The binder covered a mostly helical surface on the YCII-related domain-containing protein from an unclassified Corynebacterium. Prolines, a valine, an alanine and other nonpolar residues lay across this patch, together with glutamines, glutamates, arginine and histidine. Every structure here was modelled, so each effect on binding should be read as a prediction, not a measurement.

Target sequence: MKTFLITYMYDTESSTIDQLRPPHRVFLAQLKEEGKLVGSGRLVEGTGAGNAIIILQLSENSTIADVENLLEDDPFCNHNAIDGRTIQVWDPTLKIWD

Starting binder sequence: GRFEGEALELADILIEKLKGQPFFQEPMAKFLRSQMKKRSEAVRSLDDLIDTFLDVVEDAIEIAFDDTESDDARLVRRAGREAAAEFLERRARR

A model of the two together, with the target as the first chain:
């Protein structure tokens, strides 16, 4: 399995983000049902950039482009509600999940 | 399964009642249809179908909303009960 770390950046006071959060959460829940989502959530506090994290576990031959395509089904992305996102392949050498 | 068509009809009635709400987008419609299709395979009676549908509605609410007693959550829950009632009314006329 290949693990991807996605970070979203958006205005935390955006009414568009607030309106889209329910269908965004359902999109993520469907990824979880498909066995693709390790976890996701808001970055509530800290010194770094970013407002939310999504961690995906996909097949070993998956690419960043595959993740970009998958994320176009996220209402946050296909309504252009986020200011930016980053996608990184992550090697979780110590983890509590399979 | 035996009830797949009726399960999808229930989902579609609810989808129609929720169209136009800002929170209601394609992932929620897809969730409702896919969960009803999947769970319909275990359905053995009309009562069981309605119970299953209302469980799917509550699952959608719990996934989508931080506050499951918000105005939007209550609207979805009410729409679910109304969809079940409309489905049963349609079936009684067949």
């Amino acid at each position: 399995m290949k693990t991807f770390l996605i970070t979203y950046m958006y205005d935390t006071e955006s009414s568009t983000i607030d309106q889209l959060r329910p269908p965004h959460r359902v999109f993520l829940a469907q990824l979880k049902e498909e066995g693709k989502l390790v976890g996701s959530g808001r970055l509530v506090e800290g010194t770094g950039a970013g407002n939310a994290i999504i961690i995906l576990q996909l097949s070993e031959n998956s690419t960043i482009a595959d993740v970009e395509n998958l994320l176009e089904d996220d209402p946050f992305c296909n309504h252009n509600a986020i200011d930016g996102r980053t996608i990184q392949v992550w090697d979780p050498t110590l983890k509590i999940w399979d | 399964g035996r009830f797949e068509g009726e399960a999808l009809e229930l989902a579609d009635i609810l989808i129609e009642k929720l169209k136009g709400q800002p929170f209601f987008q394609e992932p929620m419609a897809k969730f409702l249809r896919s969960q009803m299709k999947k769970r319909s395979e275990a359905v053995r009676s009309l009562d069981d179908l309605i119970d299953t549908f209302l469980d799917v509605v509550e699952d959608a609410i719990e996934i989508a909303f931080d506050d499951t007693e918000s105005d939007d959550a209550r609207l979805v829950r009410r729409a679910g009960r109304e969809a079940a009632a409309e489905f049963l009314e349609r079936r009684a006329r067949r």

The starting binder met the target with two stretches of its chain. One ran from the loop holding Pro22, Phe23 and Gln25 into helix 2, which supplied Pro27, Lys30, Phe31 and Lys38. The other comprised Ile63 and Ala64 at the end of helix 3, followed by Phe65 and Asp66 in a loop. Each variant was made from, and compared with, the best design so far, called the current lead.

## Variant 1: position 30

Mutating lysine 30 to alanine left the ranking about the same. The lysine, on helix 2, had rested against target Gln30. Alanine found no lasting partner, and binder Phe31 also lost touch with Gln30, which suggested that these contacts contributed little in the starting design.

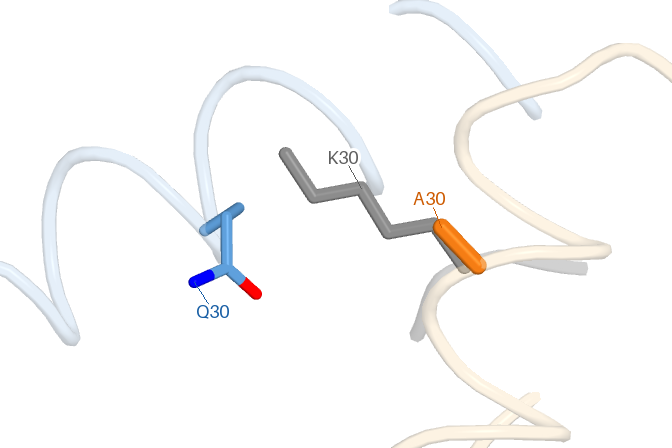
Lysine 30 to alanine beside target Gln30, with the old side chain in gray, the new one in orange and target residues in blue. Dashes in these pictures mark polar contacts in a single prediction; the discussion ignores those that don't recur across predictions.

## Variant 2: position 25

Changing glutamine 25 to threonine made the design rank far worse. The loop glutamine had lain against target Leu20 and Pro23 and hydrogen-bonded to His79. With threonine, the binder could not be placed reliably. A shorter side chain that branches next to the backbone may have fitted this loop poorly.

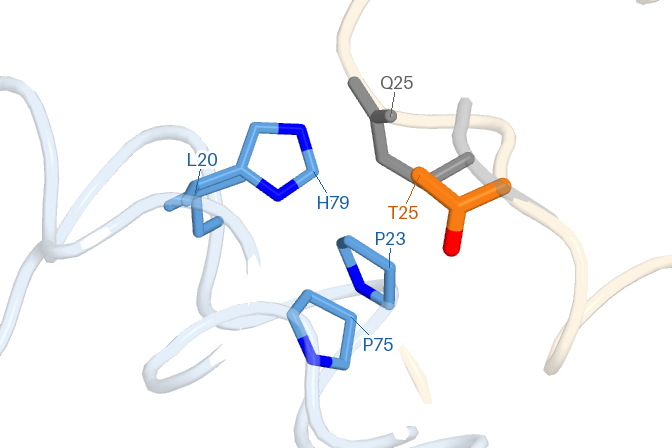
Glutamine 25 to threonine, with target Leu20, Pro23, Pro75 and His79.

## Variant 3: position 38

The mutation of lysine 38 to leucine left predicted affinity essentially unchanged. It removed a salt bridge between helix 2 and target Glu33, and leucine made no persistent contact in its place. Surface ion pairs often yield little net energy because water also solvates the separated charges well, which may have applied here.

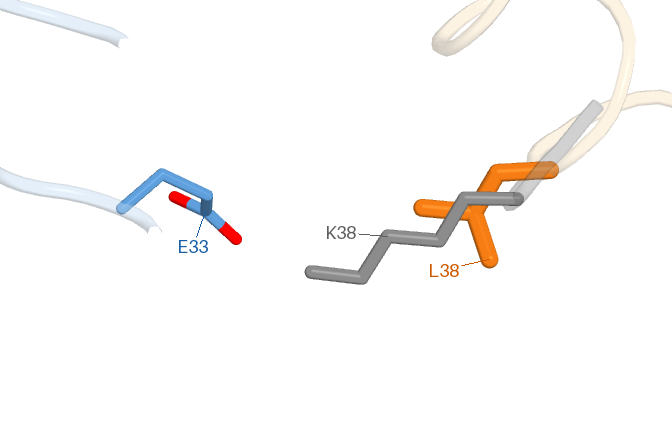
Lysine 38 to leucine near target Glu33.

## Variant 4: position 25

Changing glutamine 25 to leucine improved the modelled interface, and this variant became the current lead. Leucine gave up target Leu20 and the hydrogen bond to His79, kept Pro23 and reached Pro75. Elsewhere, binder Lys30 gained a salt bridge to target Glu34, while binder Pro27 and Phe31 lost contact with target Val26 and Gln30, respectively.

Proline rings offer nonpolar surface, which probably suited leucine. Like glutamine and unlike threonine, it is unbranched at its first side-chain carbon, so reach and shape could explain how all three fared.

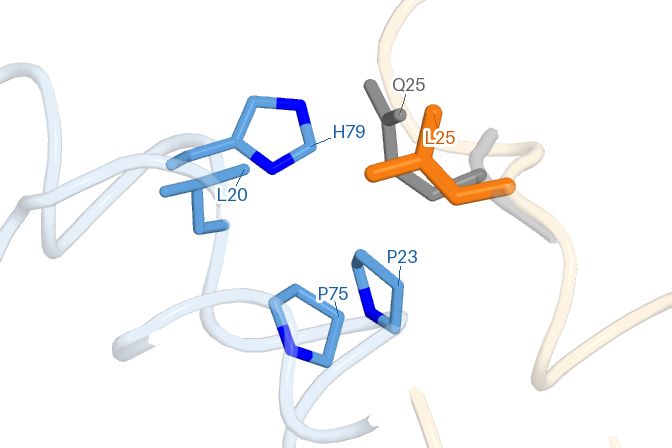
Glutamine 25 to leucine among target Leu20, Pro23, Pro75 and His79.

## Variant 5: position 68

Threonine 68 to valine made no appreciable difference to the ranking. Neither side chain engaged the target consistently from this loop. Nearby, binder Asp66 gained a salt bridge to target Arg42 without evident benefit, and the mutation was not carried forward.

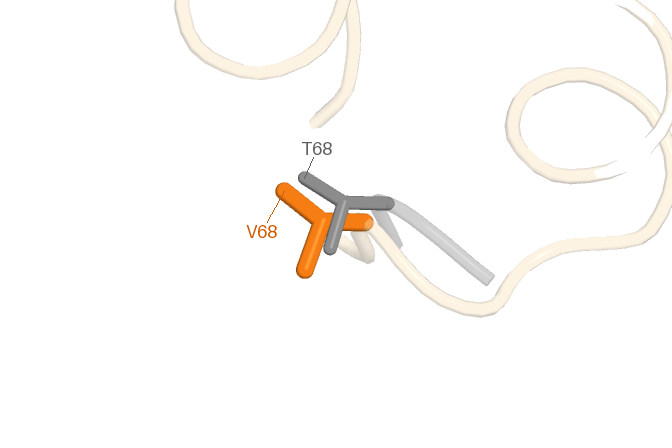
Threonine 68 to valine, with no target residue close enough to draw.

## Variant 6: position 63

Mutating isoleucine 63 to threonine was predicted to weaken binding. From helix 3, isoleucine had spanned target Arg25, Val26 and Ala29, whereas threonine reached only Val26. The smaller, more polar residue probably left part of this largely nonpolar patch uncovered.

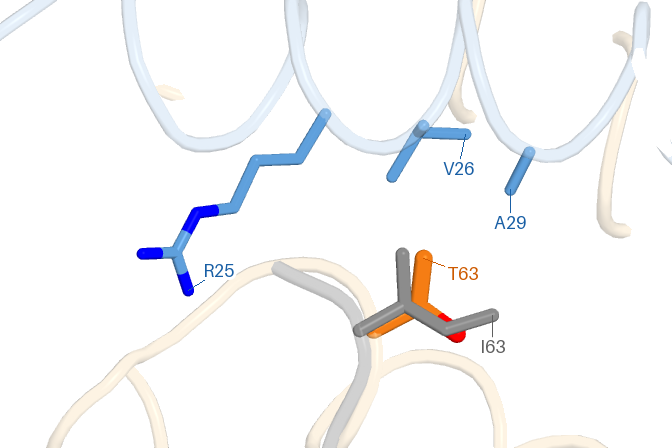
Isoleucine 63 to threonine opposite target Arg25, Val26 and Ala29.

## Variant 7: position 31

The phenylalanine 31 to tyrosine variant ranked about level with the current lead. Both rings sat against target Val26 from helix 2. Tyrosine preserved the aromatic surface, and its added hydroxyl appeared neither to help nor to interfere, so phenylalanine stayed.

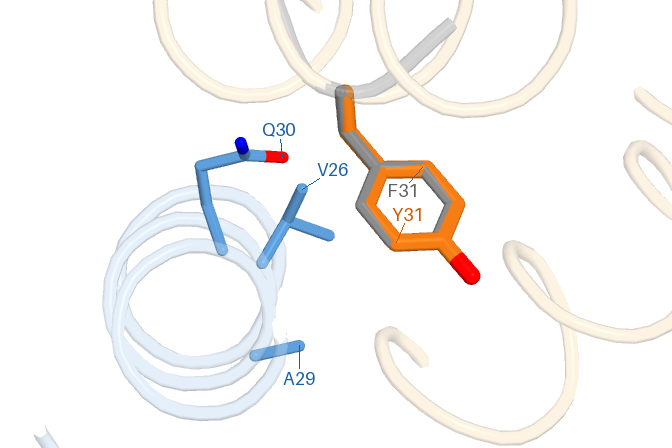
Phenylalanine 31 to tyrosine, with target Val26, Ala29 and Gln30.

## Variant 8: position 64

Alanine 64 to lysine was far inferior by the score. The alanine methyl group, at the end of helix 3, had nestled against target Pro22, and the variant had no dependable bound arrangement. A long, charged side chain may have had no room where the chains approached so closely.

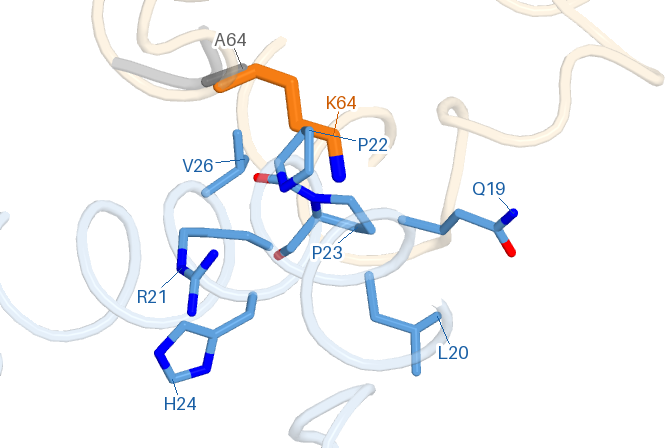
Alanine 64 to lysine, with the variant laid onto the earlier design's pose near target residues including Pro22, Pro23 and Val26.

## Variant 9: position 80

Predicted affinity held steady on mutating glycine 80 to alanine. This helix 4 position had no sustained contact with the target before or after. Alanine generally favors a helix more than glycine does, but any such benefit did not register in the ranking.

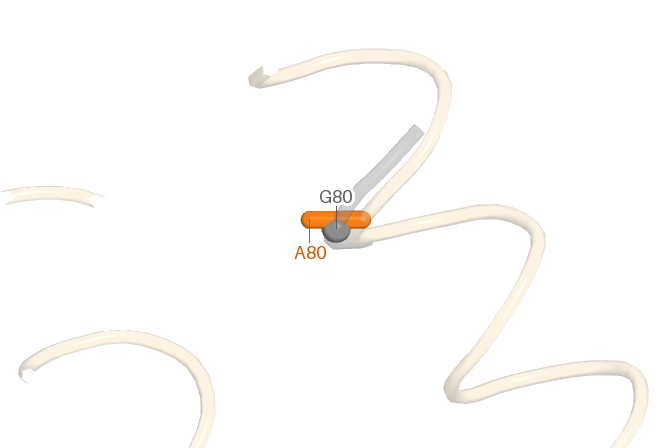
Glycine 80 to alanine, with no target residue within drawing distance.

## Variant 10: position 65

With phenylalanine 65 changed to leucine, the modelled interface deteriorated sharply. Both loop residues touched target Pro22, so the contacts alone did not explain the loss. Aromatic faces often stack favorably on proline rings, an interaction that leucine may have been unable to replace.

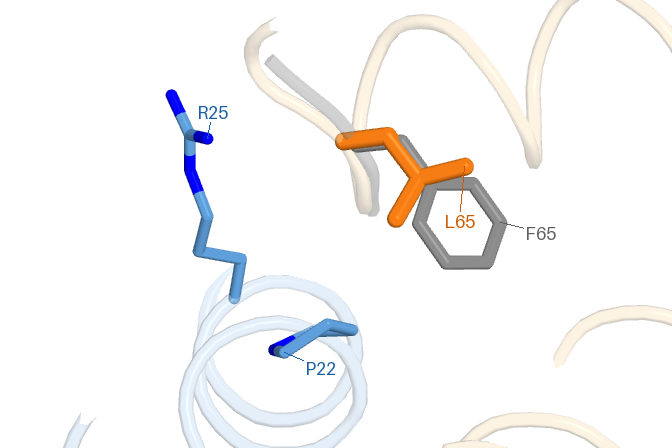
Phenylalanine 65 to leucine beside target Pro22 and Arg25.

## Variant 11: position 34

With serine 34 changed to phenylalanine, predicted affinity rose, and Phe34 joined Leu25 in the current lead. Serine had hydrogen-bonded to target Gln30 from helix 2, while the ring lay across both Gln30 and Glu33. These polar residues have methylene groups beneath their tips, and covering them was plausibly worth more than the hydrogen bond.

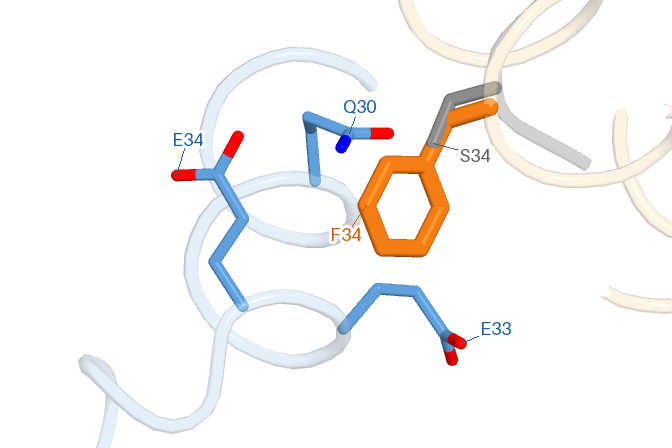
Serine 34 to phenylalanine, with target Gln30, Glu33 and Glu34.

## Variant 12: position 64

The alanine 64 to valine variant ranked far worse. Alanine had fitted against target Pro22, but with valine no trustworthy placement of the binder emerged. Because uncharged valine also fared very badly, crowding offered a better common explanation for it and lysine than charge did.

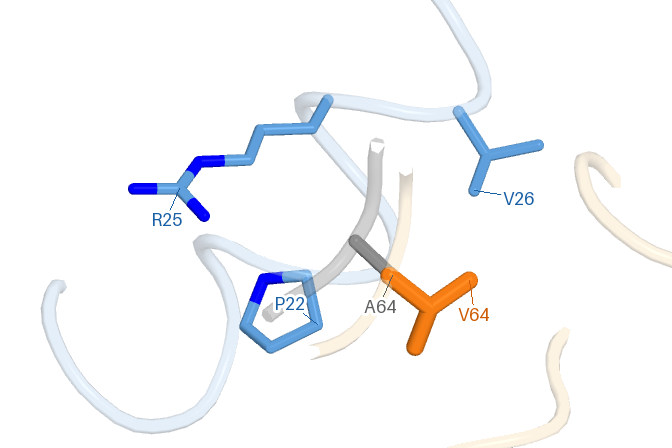
Alanine 64 to valine near target Pro22, Arg25 and Val26.

## Variant 13: position 34

On mutating phenylalanine 34 to valine, predicted affinity fell. Valine did not maintain the ring's contacts with target Gln30 and Glu33, and binder Gln35 lost its hydrogen bond to Glu33. A backbone hydrogen bond gained between binder Ile63 and target Arg25 did not compensate. Position 34 seemed to need reach and breadth as well as nonpolar character.

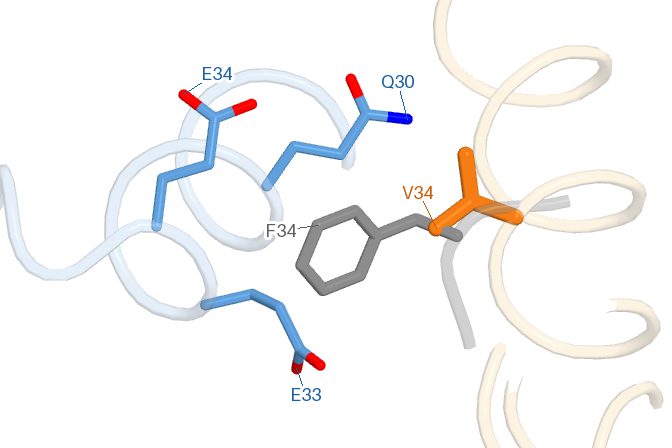
Phenylalanine 34 to valine opposite target Gln30, Glu33 and Glu34.

## Variant 14: position 23

Phenylalanine 23 to glutamine was inferior by the score. The loop phenylalanine had only grazed target Pro22 and Pro23, whereas glutamine settled against Leu20 and Pro23. Binder Phe24 picked up target Pro22 and Pro23, and binder Phe31 reached Ala29.

However, binder Leu25 lost target Pro23 and Pro75, and binder Met28 lost Val26. The interface appeared to have rearranged, and the new contacts may have been worth less than the leucine packing they displaced.

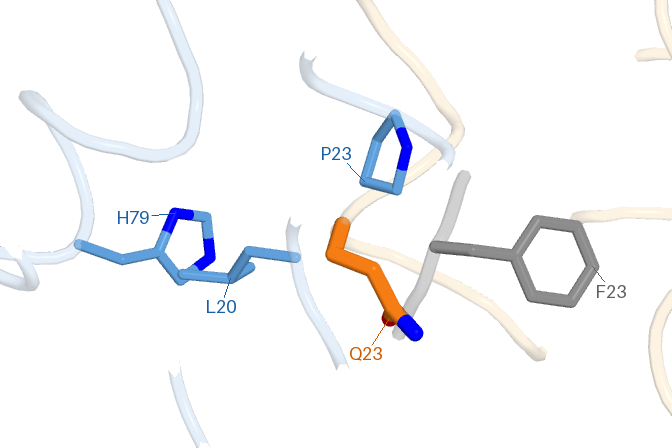
Phenylalanine 23 to glutamine, with the old binder laid onto the new pose beside target Leu20, Pro23 and His79.

## Variant 15: position 65

Changing phenylalanine 65 to tyrosine left the ranking much as it was, and the current lead stood. Tyrosine retained the contact with target Pro22. Set beside the large loss with leucine, this supported the inference that an aromatic ring mattered here.

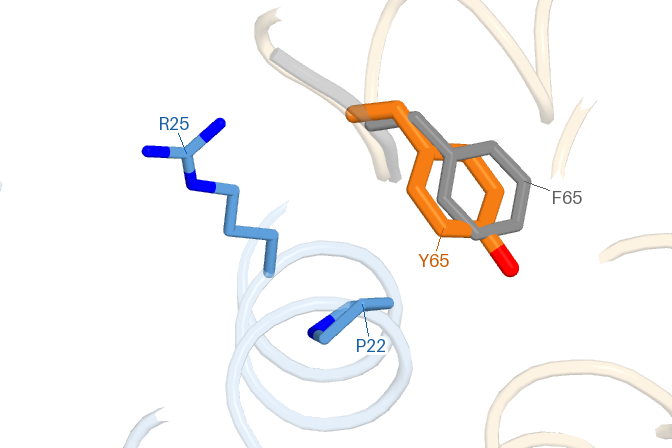
Phenylalanine 65 to tyrosine beside target Pro22 and Arg25.

## Variant 16: position 28

Mutating methionine 28 to serine was predicted to strengthen binding, and Ser28 was added to the current lead. Methionine had leaned on target Val26 from helix 2, while serine only brushed Pro23 and Val26. Meanwhile, binder Phe31 gained contact with target Ala29. Removing a bulky, flexible side chain may have let the helix seat better, making the benefit an indirect one.

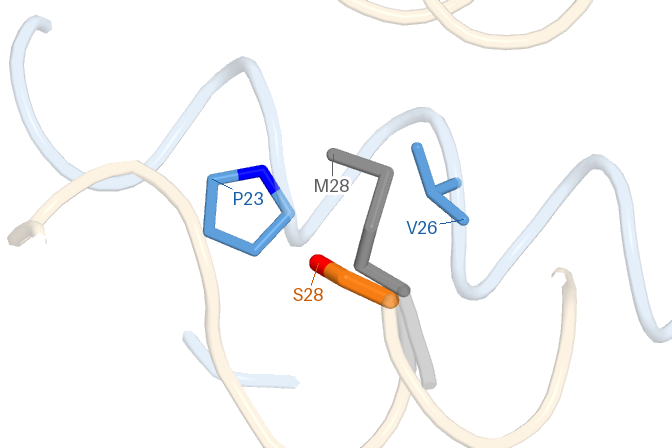
Methionine 28 to serine near target Pro23 and Val26.

## Variant 17: position 66

Aspartate 66 to glutamate had no clear effect on predicted affinity and was not kept. The loop aspartate had formed a salt bridge with target Arg25, and the longer glutamate paired with Arg42 as well. The cost of ordering and desolvating these side chains may have offset the extra attraction.

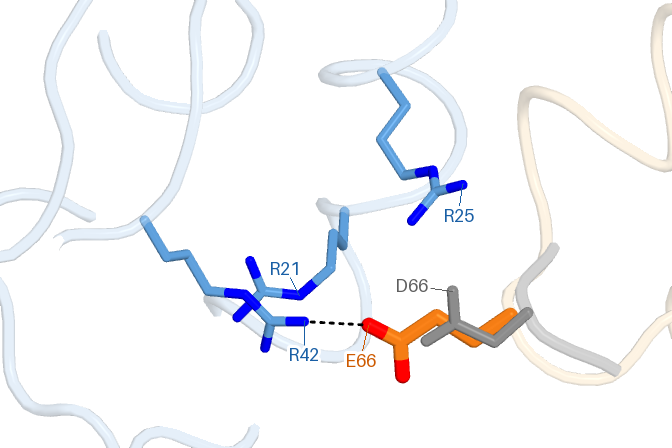
Aspartate 66 to glutamate, with target Arg21, Arg25 and Arg42.

## Variant 18: position 68

Threonine 68 to valine, now in a binder carrying Phe34 and Ser28, again ranked about the same. Neither residue held a contact with the target, consistent with a position outside the interface.

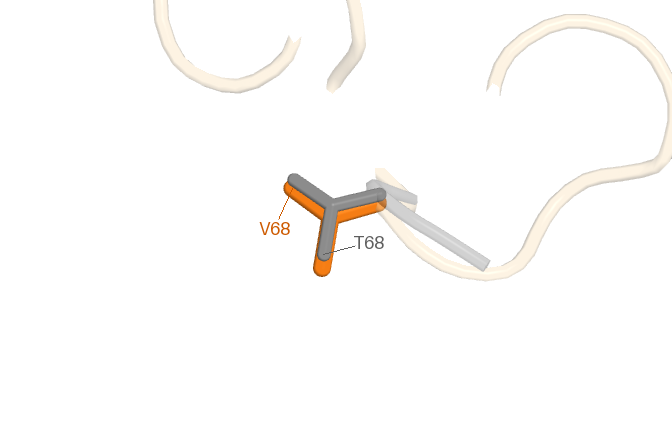
Threonine 68 to valine, with no target residue near enough to show.

## Variant 19: position 31

Phenylalanine 31 to tyrosine, repeated in the current lead, was neither superior nor inferior by the score. The ring by now covered target Val26, Ala29 and Gln30, and tyrosine did the same. Its hydroxyl again brought no apparent advantage.

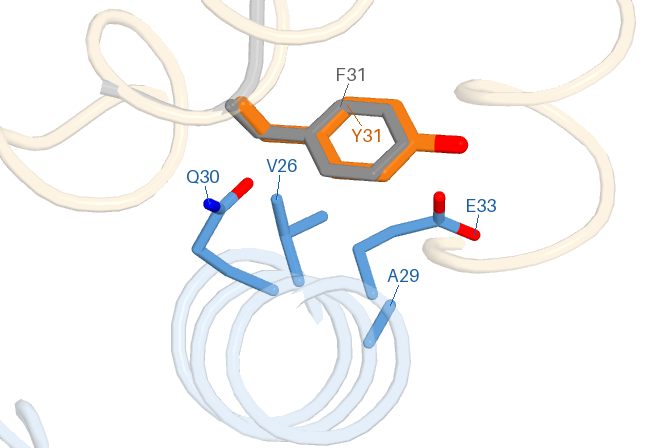
Phenylalanine 31 to tyrosine among target Val26, Ala29, Gln30 and Glu33.

## The resulting design and the target's preferences

The best design overall was variant 16, which combined glutamine 25 to leucine, serine 34 to phenylalanine and methionine 28 to serine. It ranked far better than the starting binder, and its interface was predicted with confidence.

Final binder sequence: GRFEGEALELADILIEKLKGQPFFLEPSAKFLRFQMKKRSEAVRSLDDLIDTFLDVVEDAIEIAFDDTESDDARLVRRAGREAAAEFLERRARR

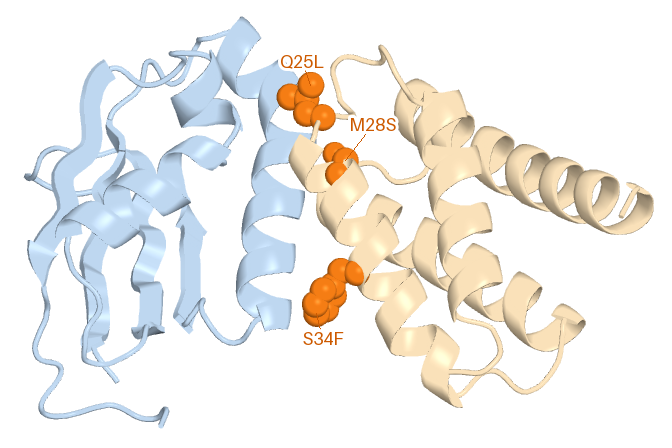
The whole final complex, with the target in pale blue, the binder in pale orange and the side chains that differ from the start as orange spheres.

The predictions favored closely fitted nonpolar side chains over the target's prolines. Binder Leu25 covered target Pro23 and Pro75, alongside binder Pro27, which was never varied, on target Phe27 and Pro75. Around target Pro22, the preferred arrangement was a small alanine at binder position 64, an aromatic ring at 65 and phenylalanine rather than glutamine at 23.

Farther along the target helix, the models favored isoleucine at binder position 63 against Arg25, Val26 and Ala29, and a broad ring at 34 against Gln30 and Glu33. Phenylalanine and tyrosine served equally at 31, and a small serine outranked methionine at 28. Binder Lys30, Lys38 and Asp66 formed salt bridges in the final model, but removing the bridge at 38 or adding another at 66 made little difference.

By these predictions, the changes to avoid were enlarging binder position 64, giving up the aromatic ring at 65 and placing threonine at 25, followed by shrinking the side chains at 63 or 34 and putting glutamine at 23.